# Mutating a nanobody against the BolA-like protein IbaG

The starting design was a 112-residue nanobody directed at IbaG/YrbA, an acid stress-induced BolA-like protein from Gammaproteobacteria. All structures and outcomes described here were computed, and none was measured in an assay.

Target sequence: MSADEVKALLEQALPDTTFEVEGGGAKFSVRAIGDIFAGKRPVQRQQTIYGVLNDKIASGEIHAVTMALFTPDEWSAQEN

Starting nanobody: EVQLVESGGGLVQAGGSLRLSCVASGIIVEESILAWYRQPPGNERDWVATIFRDKTKYADSVKGRFTVSRDNAKNTLYLQMNSLEPEDTATYYCWDIENRIWGQGTLVTVSS

Modelled complex:
């Protein structure tokens, strides 16, 4: 798969979330910024991304996904 | 434990309507990221719609024809399907994105 295809799957399925995806073949890096992560522990946030990509991981089209998952407030604080 | 049970599928003529239900237990539907997916015969599952709180999204192929809603008192997710086409024939699944739980599916067949 391409990074653009992974980004499209994520963007279509999750409201009000901004994605940057890098990588290719079967290995990808995802950065996501969205209020859907508010109040969630890191493992829960990862499960949201895995939930969207579930069938591609099960098929073997995606083997590895590294993640950086933020609320908008967390993202703003990181840039300062 | 989390369970999702779909119902409401059936045979309908093109142009017709159906409403699918997904009854949930072990989660609170109002607070969950839930989606409808469909699997046409012999094909992969395709995303149809997502609901989270007040936000909904739809696949381009169903926009204007399908509406997702929920009844929080019944802990139930709905998919109202109008103007059905033969290409909408599929097994429809309710999906809990975070817990990665599928329901058993409900078959919708649209005849021409």
């Amino acid at each position: 798969m391409s990074a653009d295809e992974v980004k499209a799957l994520l963007e279509q399925a999750l409201p009000d979330t901004t994605f940057e995806v890098e990588g290719g073949g079967a290995k990808f890096s995802v950065r996501a910024i969205g209020d859907i992560f508010a109040g969630k522990r890191p493992v829960q946030r990862q499960q949201t991304i895995y939930g969207v990509l579930n069938d591609k991981i099960a098929s073997g089209e995606i083997h590895a996904v590294t993640m950086a998952l933020f609320t908008p407030d967390e993202w703003s604080a990181q840039e300062n | 434990e989390v369970q999702l049970v779909e119902s409401g599928g059936g045979l309908v003529q093109a142009g017709g309507s159906l409403r699918l239900s997904c009854v949930a237990s072990g989660i609170i539907v109002e607070e969950s990221i839930l989606a409808w997916y469909r699997q046409p015969p012999g094909n992969e599952r395709d995303w149809v719609a997502t609901i989270f709180r007040d936000k909904t999204k739809y696949a381009d192929s169903v926009k204007g024809r399908f509406t997702v809603s929920r009844d929080n008192a019944k802990n139930t997710l709905y998919l109202q399907m109008n103007s059905l086409e033969p290409e909408d024939t599929a097994t429809y699944y309710c999906w809990d994105i975070e817990n990665r739980i599928w329901g058993q599916g409900t078959l919708v067949t649209v005849s021409s």

Residues are numbered sequentially along each chain, without an antibody numbering scheme.

The nanobody sat against a largely helical surface. Its CDR2 and framework Trp47 met the target's Glu11 to Asp16 stretch, with CDR2 also reaching Ile36. CDR3 lay along the target helix bearing Thr48, Tyr50, Gly51 and Asn54. Framework residues Glu44 and Arg45 formed salt bridges with the target's Lys56 and Asp55, respectively.

Each design was compared with the reference, the best design up to that point.

## F52W

Phe52 in CDR2, which packed against the target's Ile36, was changed to tryptophan. The predicted effect was positive, and this design became the reference. Trp52 kept the Ile36 contact and added the target's Pro15 and Asp35, probably because its larger ring system could span the gap between them.

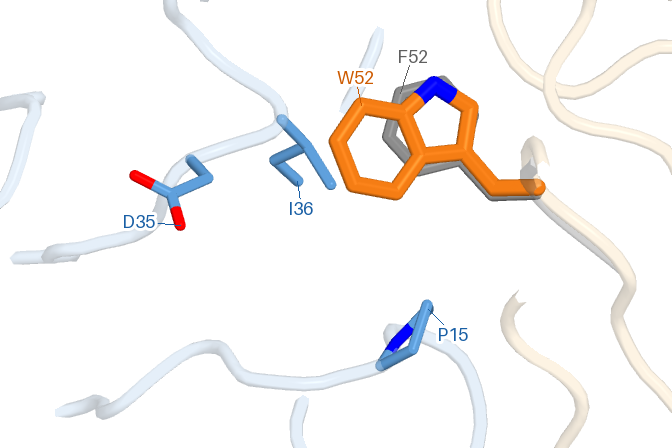
F52W beside the target's Pro15, Asp35 and Ile36, with the old side chain in gray, the new one in orange and target residues in blue. Dashes in these pictures mark polar contacts in a single prediction; a bond that most other predictions lack is treated as absent in the text.

## W95Y+R100I

Both mutations fell in CDR3. Trp95 had touched the target's Gly51 and Asn54 and hydrogen-bonded to the Gly51 backbone, while Arg100 had rested on Tyr50 and Gly51. The pair was predicted to boost binding and was carried forward.

Tyr95 kept the interactions with Gly51, and Ile100 covered Tyr50, Gly51 and Asn54. Elsewhere, the binder's Ile97 reached the target's Leu14, and its Glu98 lost a hydrogen bond to Thr48. Glycine leaves a flat patch on a helix, which nonpolar side chains may cover well, but neither mutation could be credited alone.

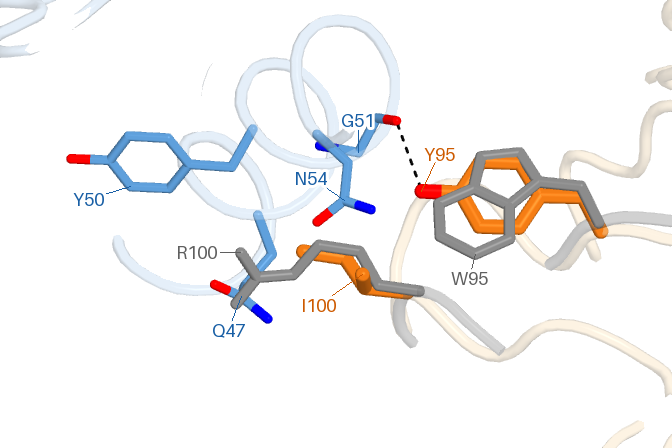
W95Y+R100I with the target's Gln47, Tyr50, Gly51 and Asn54.

## E31D

Glu31 in CDR1, which had no lasting contact with the target, was shortened to aspartate. Predicted binding was essentially unchanged, and the reference stayed. Asp31 also made no stable contact, so the interface probably had little way to sense the difference.

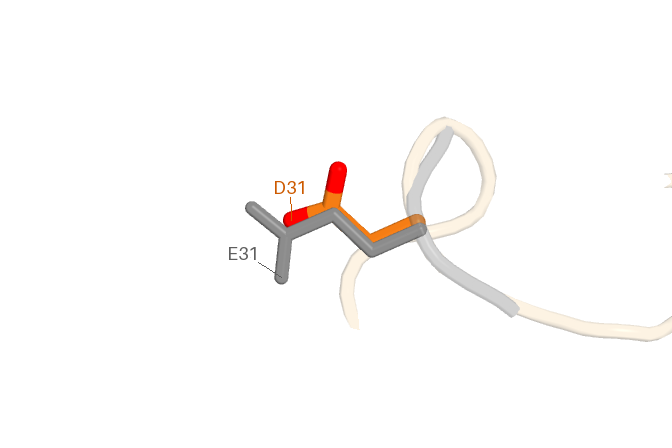
E31D, with no target residue near enough to be drawn.

## Y95D+E98N

In CDR3, aspartate replaced Tyr95, which lay on the target's Gly51, and asparagine replaced Glu98, which formed a salt bridge with Lys40. The design scored far below the reference and was dropped. No reliable binding geometry emerged. Exchanging a ring for a charge over Gly51 was a plausible cause, although the two mutations were not separated.

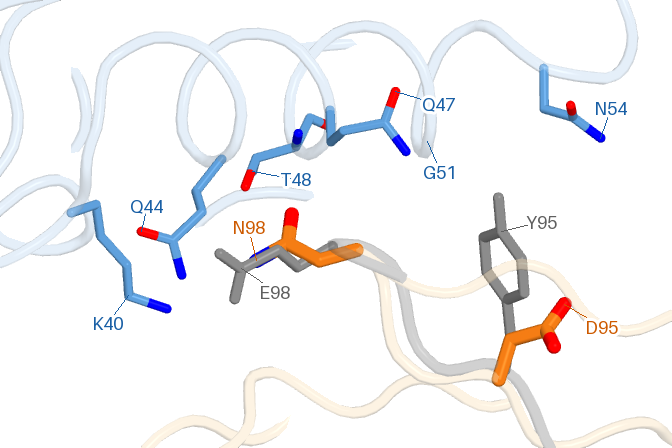
Y95D+E98N laid onto the earlier design's pose, with the target's Lys40, Gln44, Gln47, Thr48, Gly51 and Asn54.

## I97Q

Ile97 in CDR3 nestled among the target's Leu14, Thr48 and Gly51. Replacing it with glutamine brought a large predicted loss, and isoleucine was retained. The complex could not be modelled with confidence. An amide would probably give up water in this mostly nonpolar spot without finding compensating hydrogen bonds.

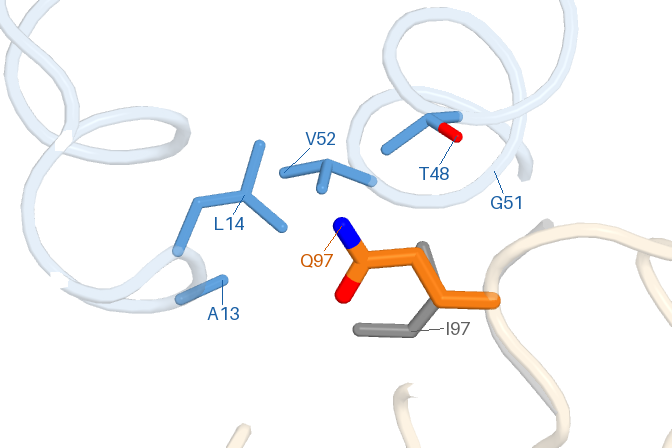
I97Q superimposed on the earlier design's pose, near the target's Ala13, Leu14, Thr48, Gly51 and Val52.

## I100V

The binder's Ile100, which covered the target's Tyr50, Gly51 and Asn54, was trimmed by one carbon to valine. This was expected to hurt binding and was not kept. Val100 still touched Gly51 and Asn54 but fell short of Tyr50, suggesting that reach to this aromatic ring mattered.

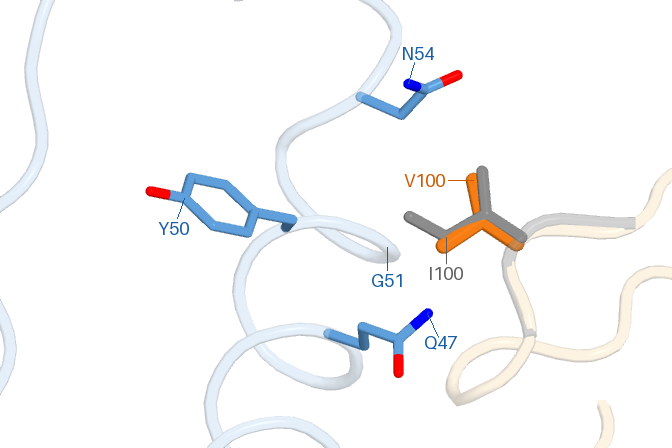
I100V beside the target's Gln47, Tyr50, Gly51 and Asn54.

## I97R

Arginine was placed at binder position 97, where isoleucine contacted the target's Leu14, Thr48 and Gly51. The predicted effect was strongly negative, leaving the reference in place. The nanobody had no dependable placement on the target. A long, charged side chain was probably hard to accommodate in a site that suited a compact hydrocarbon.

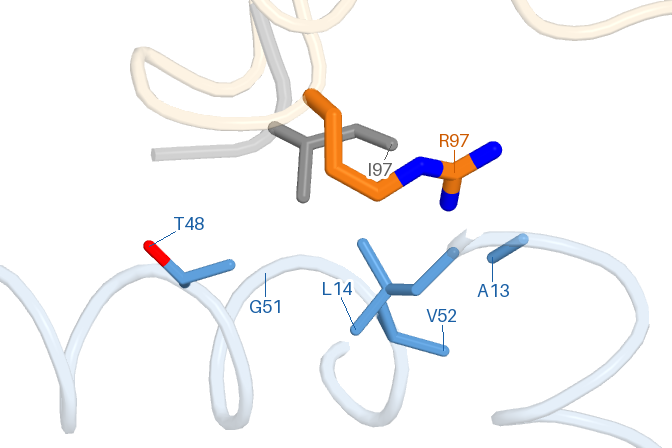
I97R with the target's Ala13, Leu14, Thr48, Gly51 and Val52.

## Y95F

This mutation removed the hydroxyl from the binder's Tyr95, which packed on the target's Gly51 and hydrogen-bonded to its backbone. The design scored about level with the reference, so tyrosine stayed. Phe95 kept the packing without the hydrogen bond, implying that the ring supplied most of this position's contribution.

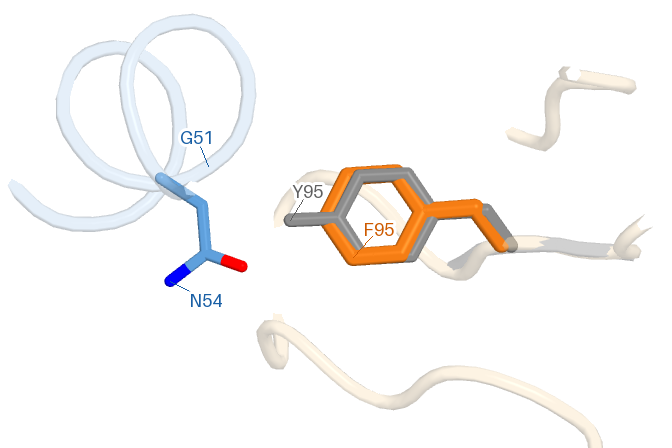
Y95F next to the target's Gly51 and Asn54.

## E98D

The binder's Glu98, which both packed against and formed a salt bridge with the target's Lys40, became aspartate. The change was predicted to diminish binding and was set aside. Asp98 preserved the salt bridge and gained a hydrogen bond to the target's Thr48, but no longer packed against Lys40. That packing may have counted for more than the added polar contact.

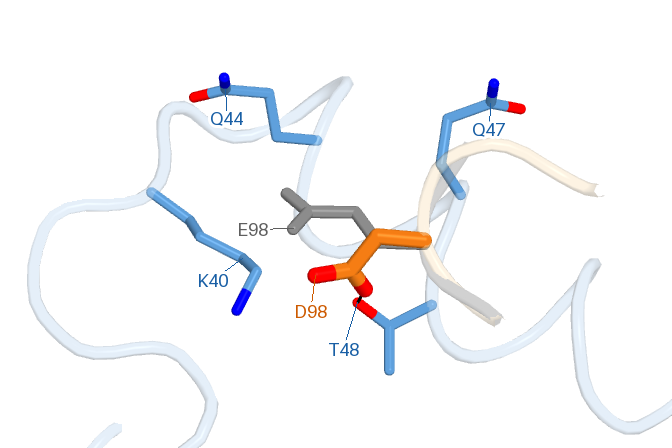
E98D among the target's Lys40, Gln44, Gln47 and Thr48.

## I97L

The binder's Ile97, seated against the target's Leu14, Thr48 and Gly51, was exchanged for its isomer leucine. The result was a large predicted loss, and the reference stood. Leu97 touched Gly51 and Val52 but lost Leu14 and Thr48. Since leucine is similarly hydrophobic but branches farther from the backbone, the site appeared to select for shape as well as nonpolar character.

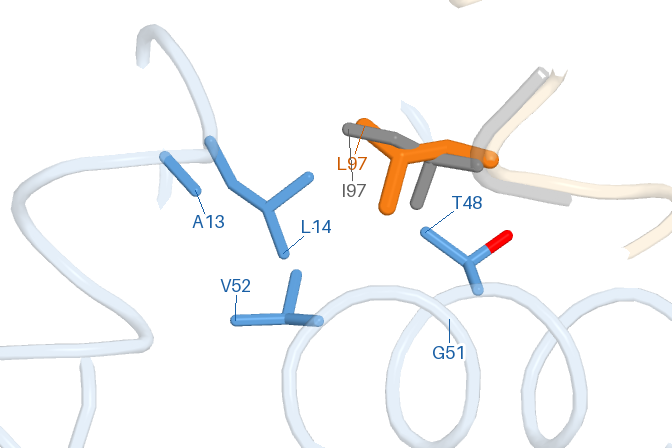
I97L with the target's Ala13, Leu14, Thr48, Gly51 and Val52.

## W52K

Lysine replaced Trp52, the CDR2 residue spanning the target's Pro15, Asp35 and Ile36. This design scored far below the reference and was discarded. Its binding mode was uncertain. Although lysine could in principle pair with Asp35, a thin, flexible chain probably could not substitute for a broad ring against proline and isoleucine.

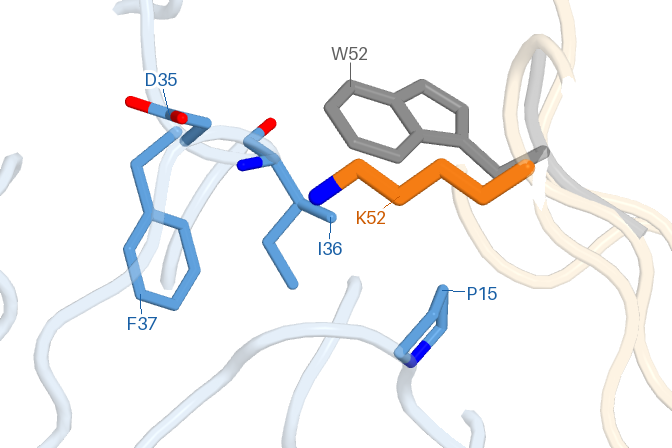
W52K placed on the earlier design's pose, with the target's Pro15, Asp35, Ile36 and Phe37.

## K55D

Lys55 in CDR2 lay against the target's Pro15 and Asp16, forming a salt bridge with the latter. Reversing its charge with aspartate was expected to hurt binding severely, so lysine remained. No trustworthy complex was obtained, consistent with repulsion from Asp16 replacing an attraction.

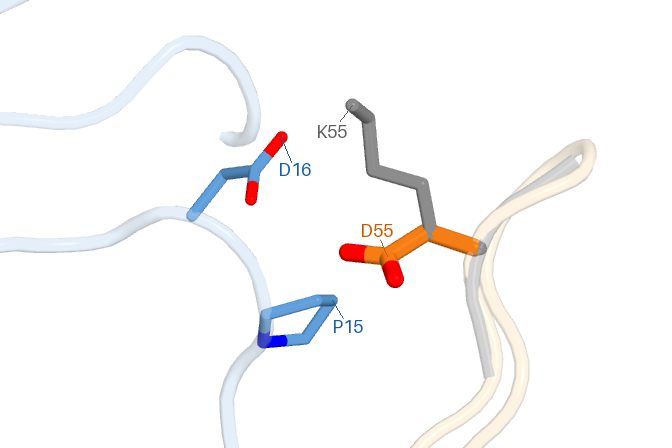
K55D overlaid on the earlier design's pose, beside the target's Pro15 and Asp16.

## K55N

The same Lys55, partner of the target's Pro15 and Asp16, was changed to neutral asparagine. The predicted effect was negative, though milder than with aspartate, and the mutation was not adopted. Asn55 touched Pro15 but lost Asp16. The order of lysine, asparagine and aspartate suggested that charge governed this position.

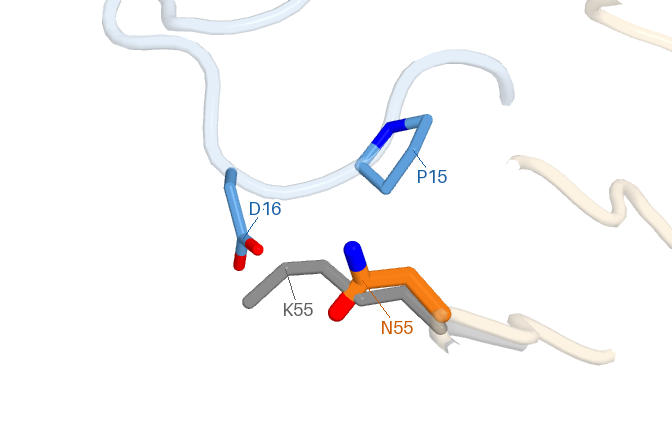
K55N beside the target's Pro15 and Asp16.

## I33F+T50W

Two binder residues were enlarged. Ile33 in CDR1 had only grazed the target's Leu14, Ile36 and Thr48, while Thr50 in CDR2 had touched Ala13 and hydrogen-bonded to its backbone. Together the mutations were predicted to diminish binding sharply, and both were dropped. The nanobody could not be placed reliably. Crowding by either ring, or loss of the threonine's hydrogen bond, might have been responsible.

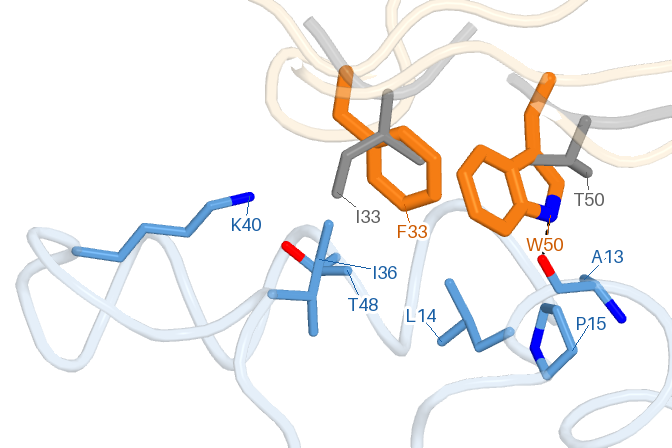
I33F+T50W with the target's Ala13, Leu14, Pro15, Ile36, Lys40 and Thr48.

## E98T

Threonine replaced the binder's Glu98, which packed against the target's Lys40 and paired with its charge. This gave a predicted gain, and the design became the reference.

Thr98 gave up the salt bridge but packed against Lys40 and Gln44, hydrogen-bonded to Thr48 and made a backbone hydrogen bond with Gln47. The binder's Ile100 also gained contact with Gln47. Aspartate had bonded to Thr48 too, so threonine's advantage probably lay in its closer overall fit to the helix.

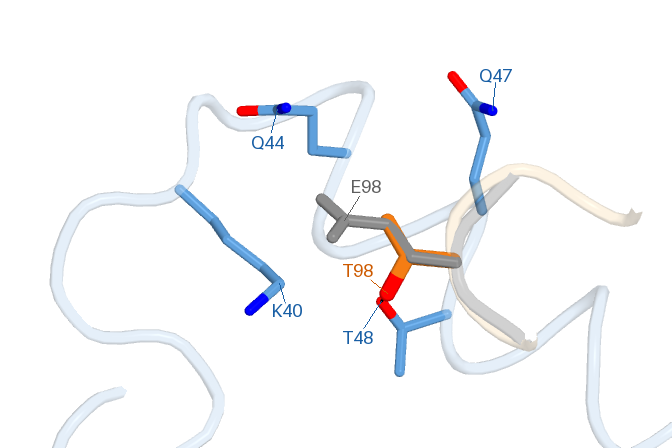
E98T among the target's Lys40, Gln44, Gln47 and Thr48.

## I97L+I100Q

In CDR3, leucine replaced Ile97, which contacted the target's Leu14, Thr48 and Gly51, and glutamine replaced Ile100, which covered Gln47, Tyr50 and Gly51. The design scored far below the reference and was not kept.

Leu97 merely brushed its neighbors, whereas Gln100 still packed on Tyr50 and Gly51 and hydrogen-bonded to the Gln47 backbone. The binder's Lys57, Thr98 and Trp102 lost hydrogen bonds to the target's Gln12, Gln47 and Asn54, respectively. Because I97L alone had caused a large predicted loss, the effect of glutamine remained unclear.

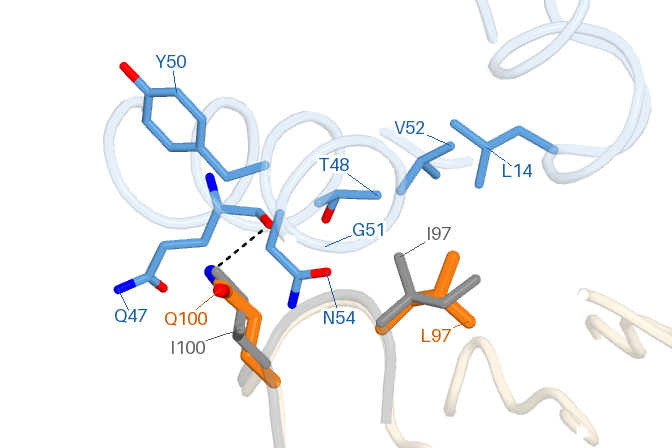
I97L+I100Q with the target's Leu14, Gln47, Thr48, Tyr50, Gly51, Val52 and Asn54.

## The final design

The best design carried F52W+W95Y+E98T+R100I. It scored far above the starting nanobody, and its interface was predicted with confidence.

Final sequence: EVQLVESGGGLVQAGGSLRLSCVASGIIVEESILAWYRQPPGNERDWVATIWRDKTKYADSVKGRFTVSRDNAKNTLYLQMNSLEPEDTATYYCYDITNIIWGQGTLVTVSS

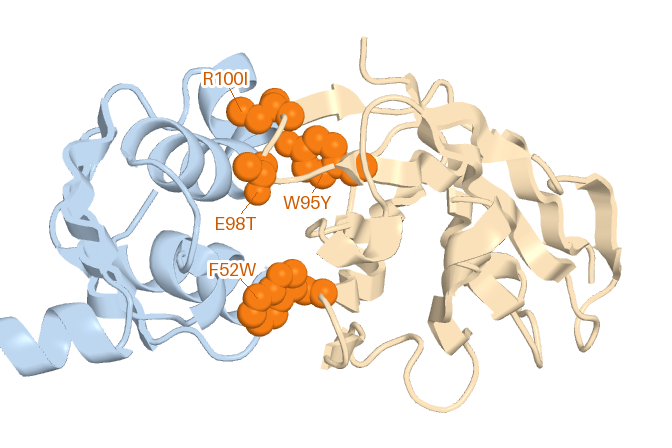
The whole final complex, with the target in pale blue, the binder in pale orange and side chains that differ from the start as orange spheres.

## What this target wants from a binder

In CDR3, the predictions favored close packing around the target's Gly51. That meant isoleucine at binder position 97, reaching Leu14 and Thr48, an aromatic ring at 95, and isoleucine rather than valine at 100 to reach Tyr50. At 98, small, neutral threonine was preferred to either acidic residue.

In CDR2, they favored tryptophan at 52, across the target's Pro15, Asp35 and Ile36, and a positive charge at 55, facing Asp16. The binder's Glu44, Arg45, Trp47, Lys57 and Trp102 also made contacts but were never varied.

The predictions argued against leucine, glutamine or arginine at 97, lysine at 52, and removing or reversing the charge at 55. They also disfavored Y95D+E98N and I33F+T50W, although only as pairs.